# A nanobody against a bacterial YdhG-like protein, change by change

A tryptophan in a loop, its broad indole ring near several strands, marks this site on a bacterial YdhG-like domain-containing protein. The binder is a nanobody. All structures and binding effects here are computed, not measured.

Target: MPRPTTIAEYLQAAPREGQPHLRRLYALLKRVAPNAQEAIKWGNPFFVEPRFVFAFSAHKAHVNFVPSAASLAAFGEELKSYRTTQNMLQLPYDQPLPEDLIRRIAEHCVQTVSEREDAGFW

Starting nanobody: EVQLVESGGGLVQPGGSLRLSCVGSGRSLALLLLGWYRQAPGQEPEFLARINIFDETEYADSVKGRFTISRDLAKSTVYLQMDYLKPEDTAVYYCNAEDALGIIDAWGQGTQVTVSS

Predicted starting complex, target first:
């Protein structure tokens, strides 16, 4: 079974129940970061410019959205009503995608990528 | 740059358990691919387990069901829980961290695990 090499291929191979959410998320992230390089890393979609901007992973019942740590922390108050892990926002397929919130988090990631003081990808 | 320091190794009887820790410093571990490897004397290094930034895990067949990788980002630590240990698990165990572009490839100095009666 061939592994996806593009985000489009990844979305086509993702769980059927999640594909509408995933396609909408992808479209939203492309608009926020139109110049970011798209890649599949560790089996999942990444946006880089040239440092990490954000990523996501598709699961059976939800998508995990991975912003920068600084951006996730900056939106902590608004994220209280959502499930989060140590570094991910979990977005169930059976709930509306919170597009305005995701857009604002993603914009923060793009706006702050050049301000990160530590060297390297992140 | 990131520095990694393993701990938790030692002598254990067959069937026993150990938990290895790898503490990272210099950089957050949140967006790194984290892994455990081992090398016994006179053998090639062996991949054991890895956990990516999405908490997805992969295990070598030789340890699947016995070893569990996890991470605690607040403590800047990656763990390897090793259960049902066998003499063939005797080795020096190393943790590794890589970024998504392959620019970072950091290794600890290793911790000895010896499984013997």
């Amino acid at each position: 079974m061939p592994r996806p090499t593009t985000i489009a291929e990844y979305l086509q191979a993702a769980p059927r129940e999640g594909q509408p959410h995933l396609r909408r998320l992808y479209a939203l992230l492309k608009r926020v970061a139109p110049n970011a390089q798209e890649a599949i890393k560790w089996g999942n979609p990444f946006f880089v410019e040239p440092r990490f901007v954000f990523a996501f992973s598709a699961h059976k019942a939800h998508v995990n959205f991975v912003p920068s740590a600084a951006s996730l922390a900056a939106f902590g108050e608004e994220l209280k009503s959502y499930r989060t892990t140590q570094n991910m926002l979990q977005l169930p397929y059976d709930q509306p995608l919170p597009e305005d919130l995701i857009r604002r988090i993603a914009e923060h990631c793009v706006q702050t990528v050049s301000e990160r003081e530590d060297a390297g990808f992140w | 740059e990131v520095q990694l320091v393993e701990s938790g190794g030692g002598l254990v009887q067959p069937g026993g358990s150990l938990r290895l820790s790898c503490v990272g410093s210099g950089r957050s571990l949140a967006l790194l691919l984290l892994g455990w490897y081992r090398q016994a004397p006179g053998q090639e290094p062996e991949f054991l387990a890895r956990i990516n930034i999405f908490d997805e895990t992969e295990y070598a067949d030789s340890v699947k069901g016995r070893f569990t990788i996890s991470r605690d980002l607040a403590k800047s630590t990656v763990y390897l829980q090793m259960d049902y240990l066998k003499p063939e698990d005797t080795a020096v165990y190393y943790c590794n961290a890589e970024d998504a572009l392959g620019i970072i490839d950091a290794w600890g100095q290793g911790t000895q695990v010896t499984v013997s009666s």

Numbering runs sequentially along each chain, without an antibody scheme. Each mutant is built on, and compared with, the best design so far.

## L31I and F54G

How do L31I in CDR1 and F54G in CDR2 fare? The modelled interaction gets far weaker, with no reliable pose. Binder L31 lay against target F52 and W122, while binder F54 filled a patch including F46, F56, V66 and M88. Glycine probably leaves that patch empty.

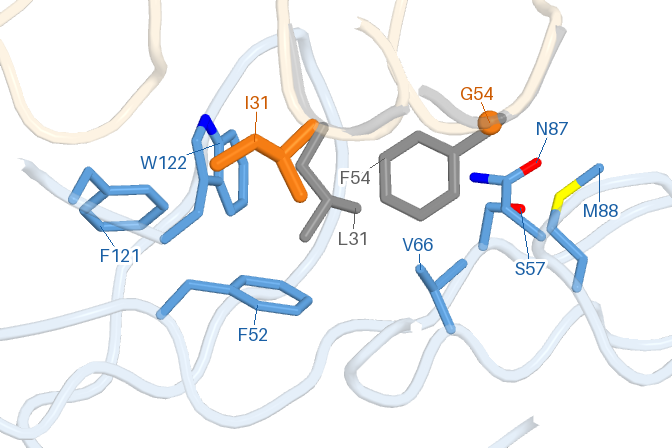
F54G and L31I, overlaid on the earlier pose near target F52, V66 and W122, with old side chains gray, new ones orange and target residues blue. These views use one predicted model apiece and draw its polar contacts as dashes; the description keeps to bonds found in a majority of the models.

## L33R and F54Q

What follows from L33R and F54Q? The calculation strongly disfavors them and cannot place the binder confidently. Binder L33 rested on target W42. Both changes put polar groups against largely nonpolar surfaces, and either could be responsible.

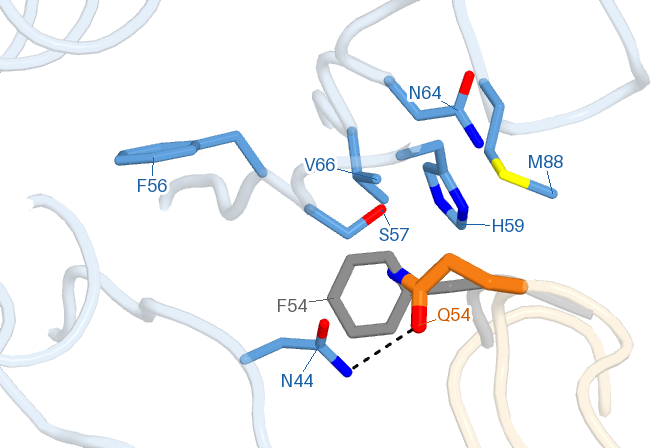
F54Q near target F56, V66 and M88.

## I53D and E98Q

What about I53D and, in CDR3, E98Q? This mutant comes out far behind, without a dependable pose. Binder I53 nestled against target W42 and F46, where a carboxylate would probably be costly to bury. Binder E98 only grazed W42.

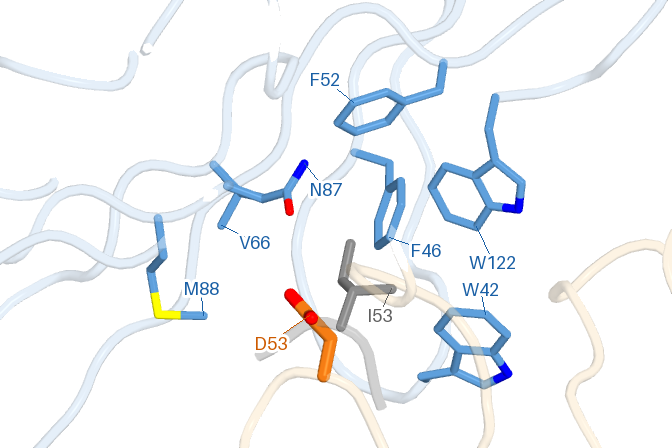
I53D near target W42, F46 and N87.

## L31Y and F54A

How do L31Y and F54A compare? Predicted binding is much weaker, and the pose is unresolved. Tyrosine may crowd target F52 and W122, while alanine's methyl cannot span the surface the binder's phenyl ring covered.

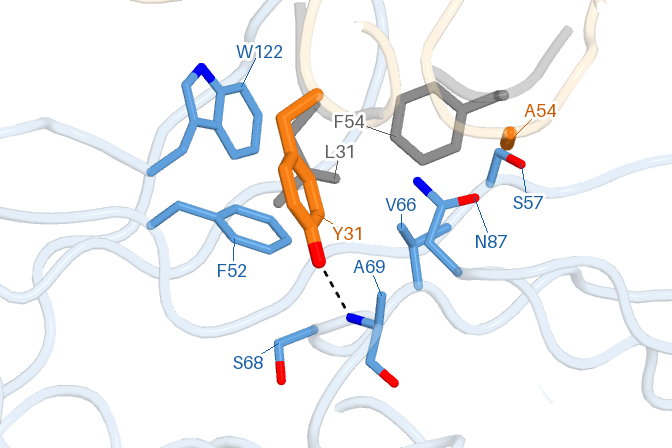
L31Y and F54A near target F52, V66 and W122.

## F54V and E56S

What do F54V and E56S do? They fall far behind in the prediction, with no settled pose. Valine is nonpolar but short, and serine may not reach target N44, which binder E56 hydrogen-bonded.

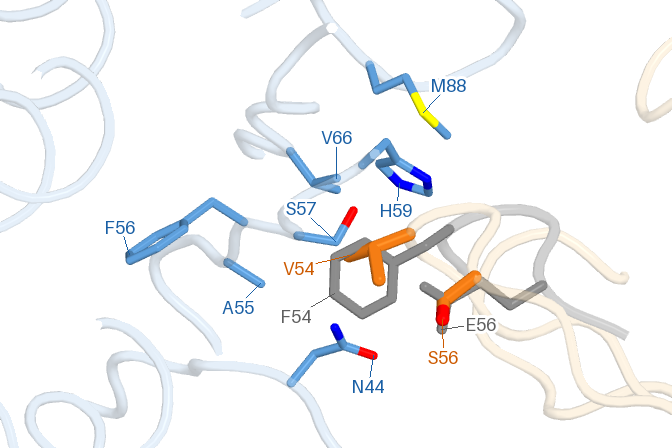
F54V and E56S near target N44, F56 and H59.

## N52Q and I53E

What happens with N52Q and I53E? The pair is heavily disfavored, and its placement is uncertain. Both original CDR2 residues touched target W42. Glutamate, like aspartate earlier, plausibly suits this aromatic surface poorly.

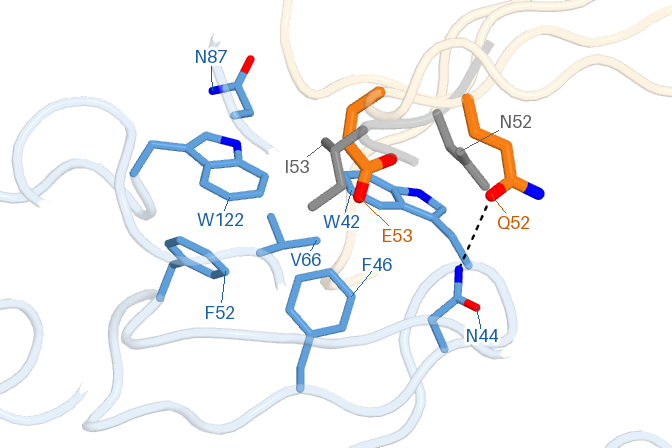
I53E and N52Q near target W42, F46 and N87.

## L33I and D55P

Where do L33I and D55P leave the design? It lands far behind, with no trustworthy pose. Isoleucine alters the shape facing target W42. Proline replaces an aspartate that leaned on target M88, and may distort CDR2.

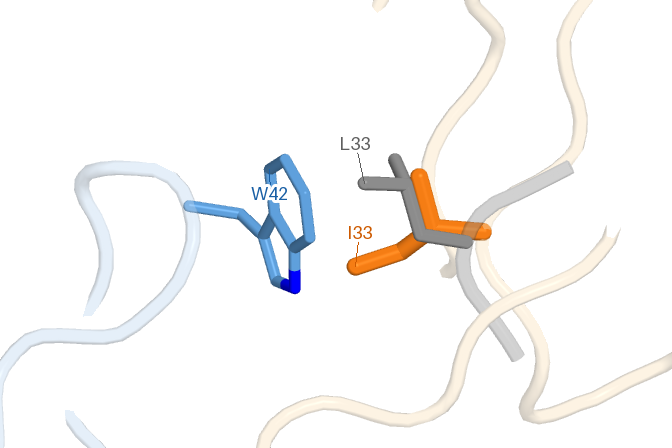
L33I beside target W42.

## F54Y and D55K

What comes of F54Y and D55K? The modelled interaction weakens sharply, and no convincing pose emerges. Tyrosine keeps the ring but adds a hydroxyl that may not fit, while lysine reverses the charge beside target M88.

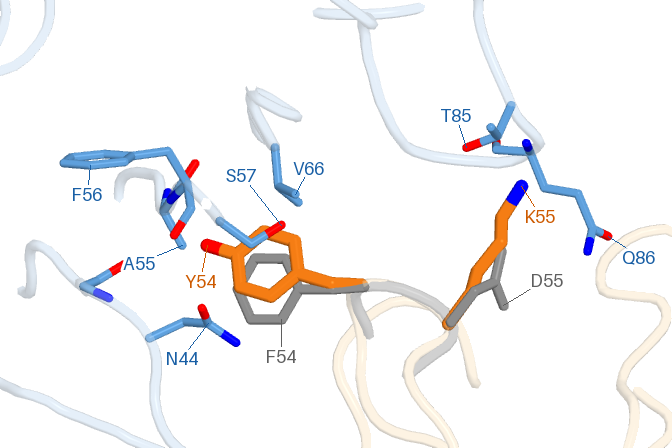
F54Y and D55K, overlaid on the earlier pose near target F56, V66 and T85.

## A30S and L33Q

How does CDR1 respond to A30S and L33Q? The modelled interaction gets stronger, and both changes are carried forward. Binder Q33 lies on target W42 as leucine did, and S30 brushes target A69 as well as N87. Such similar contacts do not explain the gain.

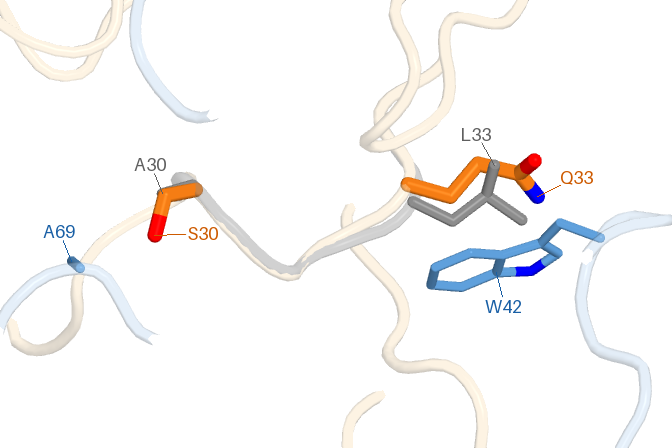
A30S and L33Q near target A69 and W42.

## L101H and I103T

How does CDR3 respond to L101H and I103T? The calculation disfavors them. Histidine reaches target V48 and W122 besides F121, but threonine only skims F121, where isoleucine sat firmly. Binder N52 also leaves target W42. Broader contact at one position need not improve the whole.

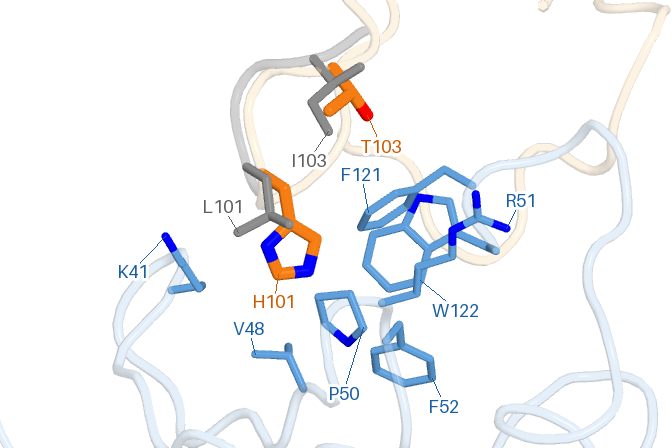
L101H and I103T near target V48, F121 and W122.

## A100F and I103T

What if A100F accompanies I103T? The mutant comes out behind. Binder F100 gains target F121, W122 and a backbone hydrogen bond to K41, but loses W42. Binder T103 lets go of F121, so lost nonpolar contact may contribute.

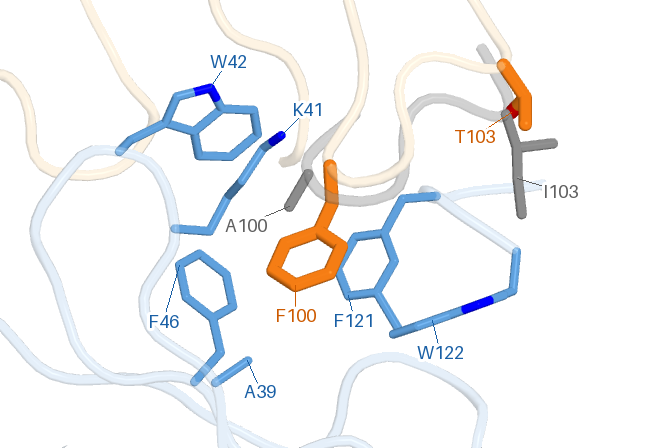
A100F and I103T near target K41, F46 and F121.

## S28T and A100F

How does A100F fare with S28T? Predicted binding gets weaker. Binder position 28 makes no lasting target contact with either side chain. F100 again trades target W42 for F121, which may be a poor exchange, despite backbone hydrogen bonds gained to target K41 and, from binder L31, to W122.

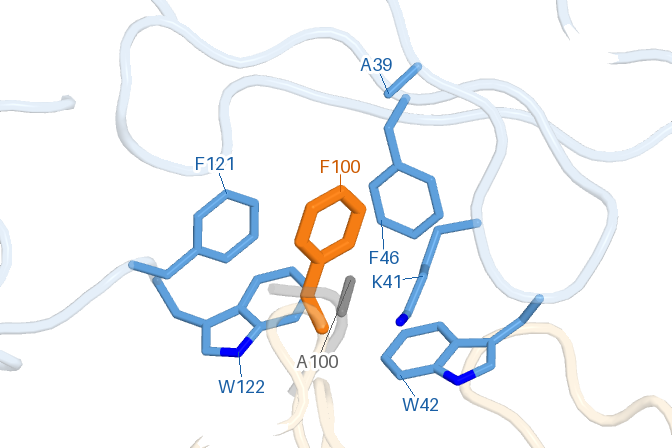
A100F near target K41, W42 and F121.

## N52E and F54L

What results from N52E and F54L? They are strongly disfavored, leaving no credible pose. Glutamate brings charge beside target W42, and leucine, though hydrophobic, lacks the flat ring that may suit the patch around target F56.

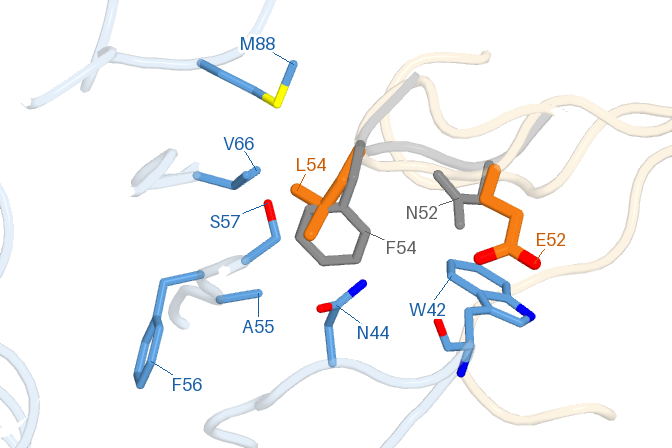
F54L and N52E, overlaid on the earlier pose near target W42, F56 and V66.

## I53V and A100I

What is the effect of I53V and A100I? The modelled interaction gets much weaker. Binder V53 keeps its backbone hydrogen bond to target N87 but loses F46, and binder N52 slips off W42. I100 adds target F121 and W122, yet may crowd the shortened CDR2 residue out of position.

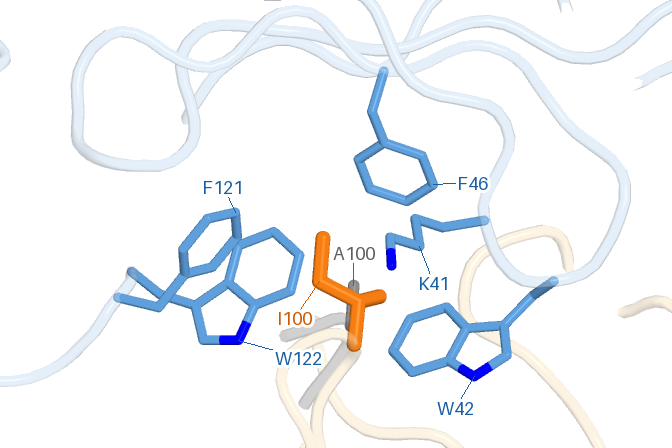
A100I near target W42, F46 and F121.

## S30L and L32Y

What do S30L and L32Y bring? They come out behind in the prediction. Binder L30 presses closer to target A69 and N87, while Y32 remains peripheral to W42 and W122. Binder R27 gains a salt bridge to target D118, so the contacts leave the decline unexplained.

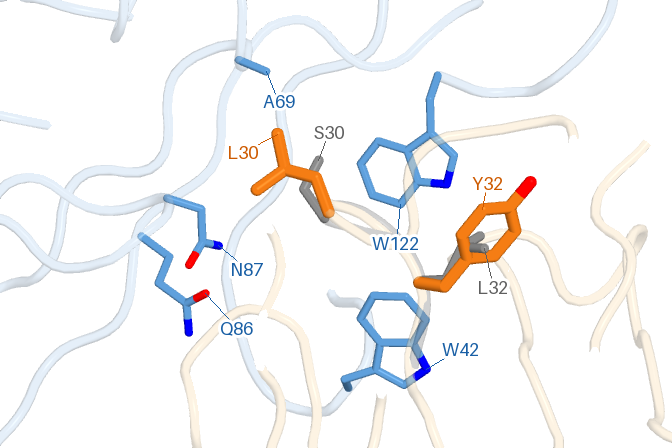
S30L and L32Y near target A69, N87 and W42.

## E98K and A100F

How does A100F fare with E98K? The calculation favors this pair, and both changes are kept. Binder F100 now retains target K41, W42 and F46 while reaching V48 and F52. CDR2 shifts too: I53 exchanges target W42 for F52, and F54 exchanges F46 for N64. Binder S30 gains a backbone hydrogen bond to target N87.

K98 only grazes target W42. Since A100F lost with other partners, the charge reversal may help the ring settle differently, but E98K is never tested alone.

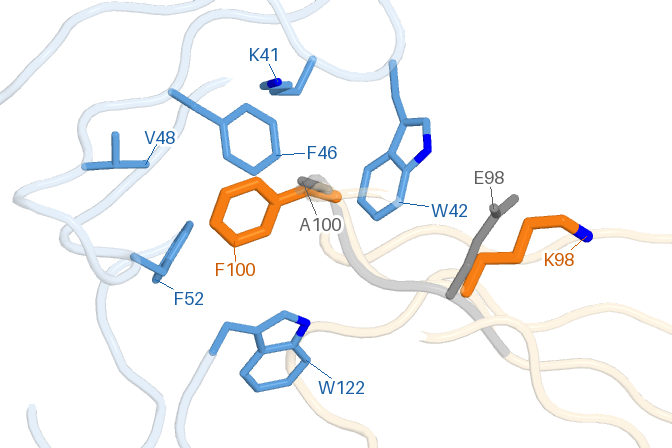
A100F and E98K near target W42, V48 and F52.

## G26L and L101V

What happens with G26L and L101V? The mutant drops far behind. Binder L101 rested on target W122, and the shorter valine loses that contact. Position 26 stays clear of the target, though replacing glycine could strain CDR1.

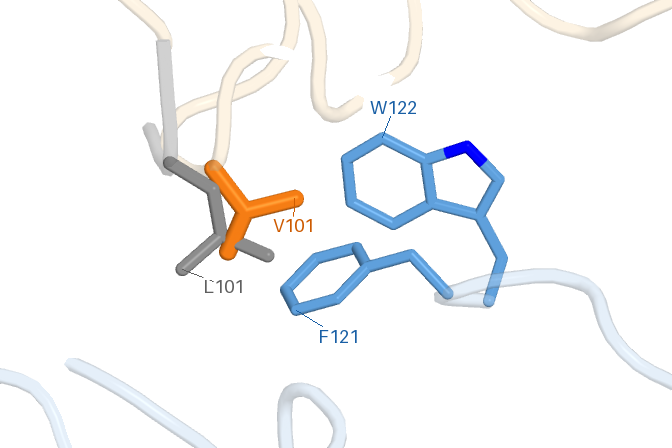
L101V near target F121 and W122.

## R27K and D55N

How do R27K and D55N fare? Predicted binding becomes far weaker. Binder R27 lay against target F121, whereas lysine merely brushes D118 and G120. Binder N55 loses aspartate's hydrogen bond to target T85, and E56 loses its bond to S57. Arginine's flat guanidinium and aspartate's carboxylate may both matter.

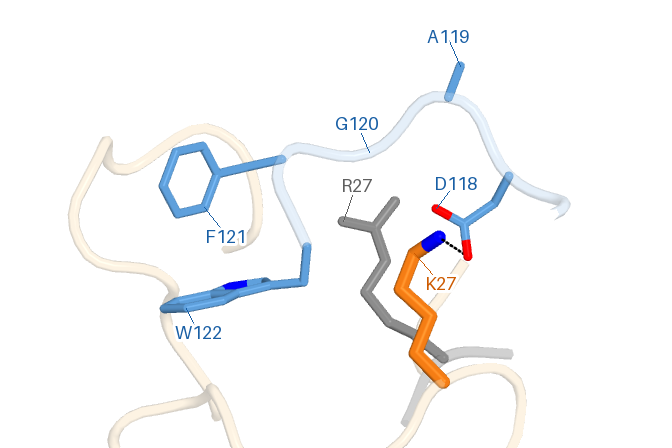
R27K near target D118, G120 and F121.

## The resulting design

The best design carries A30S, L33Q, E98K and A100F. It comes out far ahead of the start in the prediction, with moderate confidence in its interface.

Final nanobody: EVQLVESGGGLVQPGGSLRLSCVGSGRSLSLLQLGWYRQAPGQEPEFLARINIFDETEYADSVKGRFTISRDLAKSTVYLQMDYLKPEDTAVYYCNAKDFLGIIDAWGQGTQVTVSS

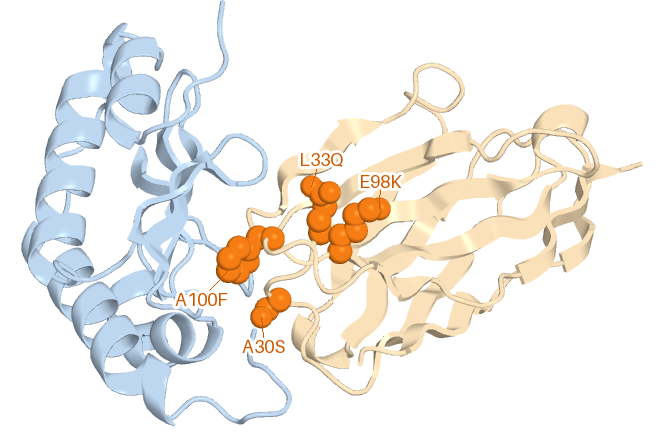
The final complex, with the target pale blue, the binder pale orange and side chains that differ from the start as orange spheres.

## What this target wants

The predictions favor a nonpolar core: binder F54 against target A55, F56 and V66, I53 against F46 and F52, and L31 against F52. Binder F100 is favored across target W42, F46, V48 and F52, but only alongside K98. Binder Q33 covers target W42, while L101 and R27 meet W122 and F121.

Polar contacts surround this core. Binder D55 hydrogen-bonds to target T85, and E56 to S57, H59 and N64. Backbone bonds link binder S30 and I53 to target N87, and framework D72 and L73 engage target Q86.

The calculations argue against replacing binder F54, making position 53 acidic, shortening I53, L101 or I103, and assuming that similar side chains or extra contacts are safe. Because every change came with a partner, these are tendencies rather than isolated effects.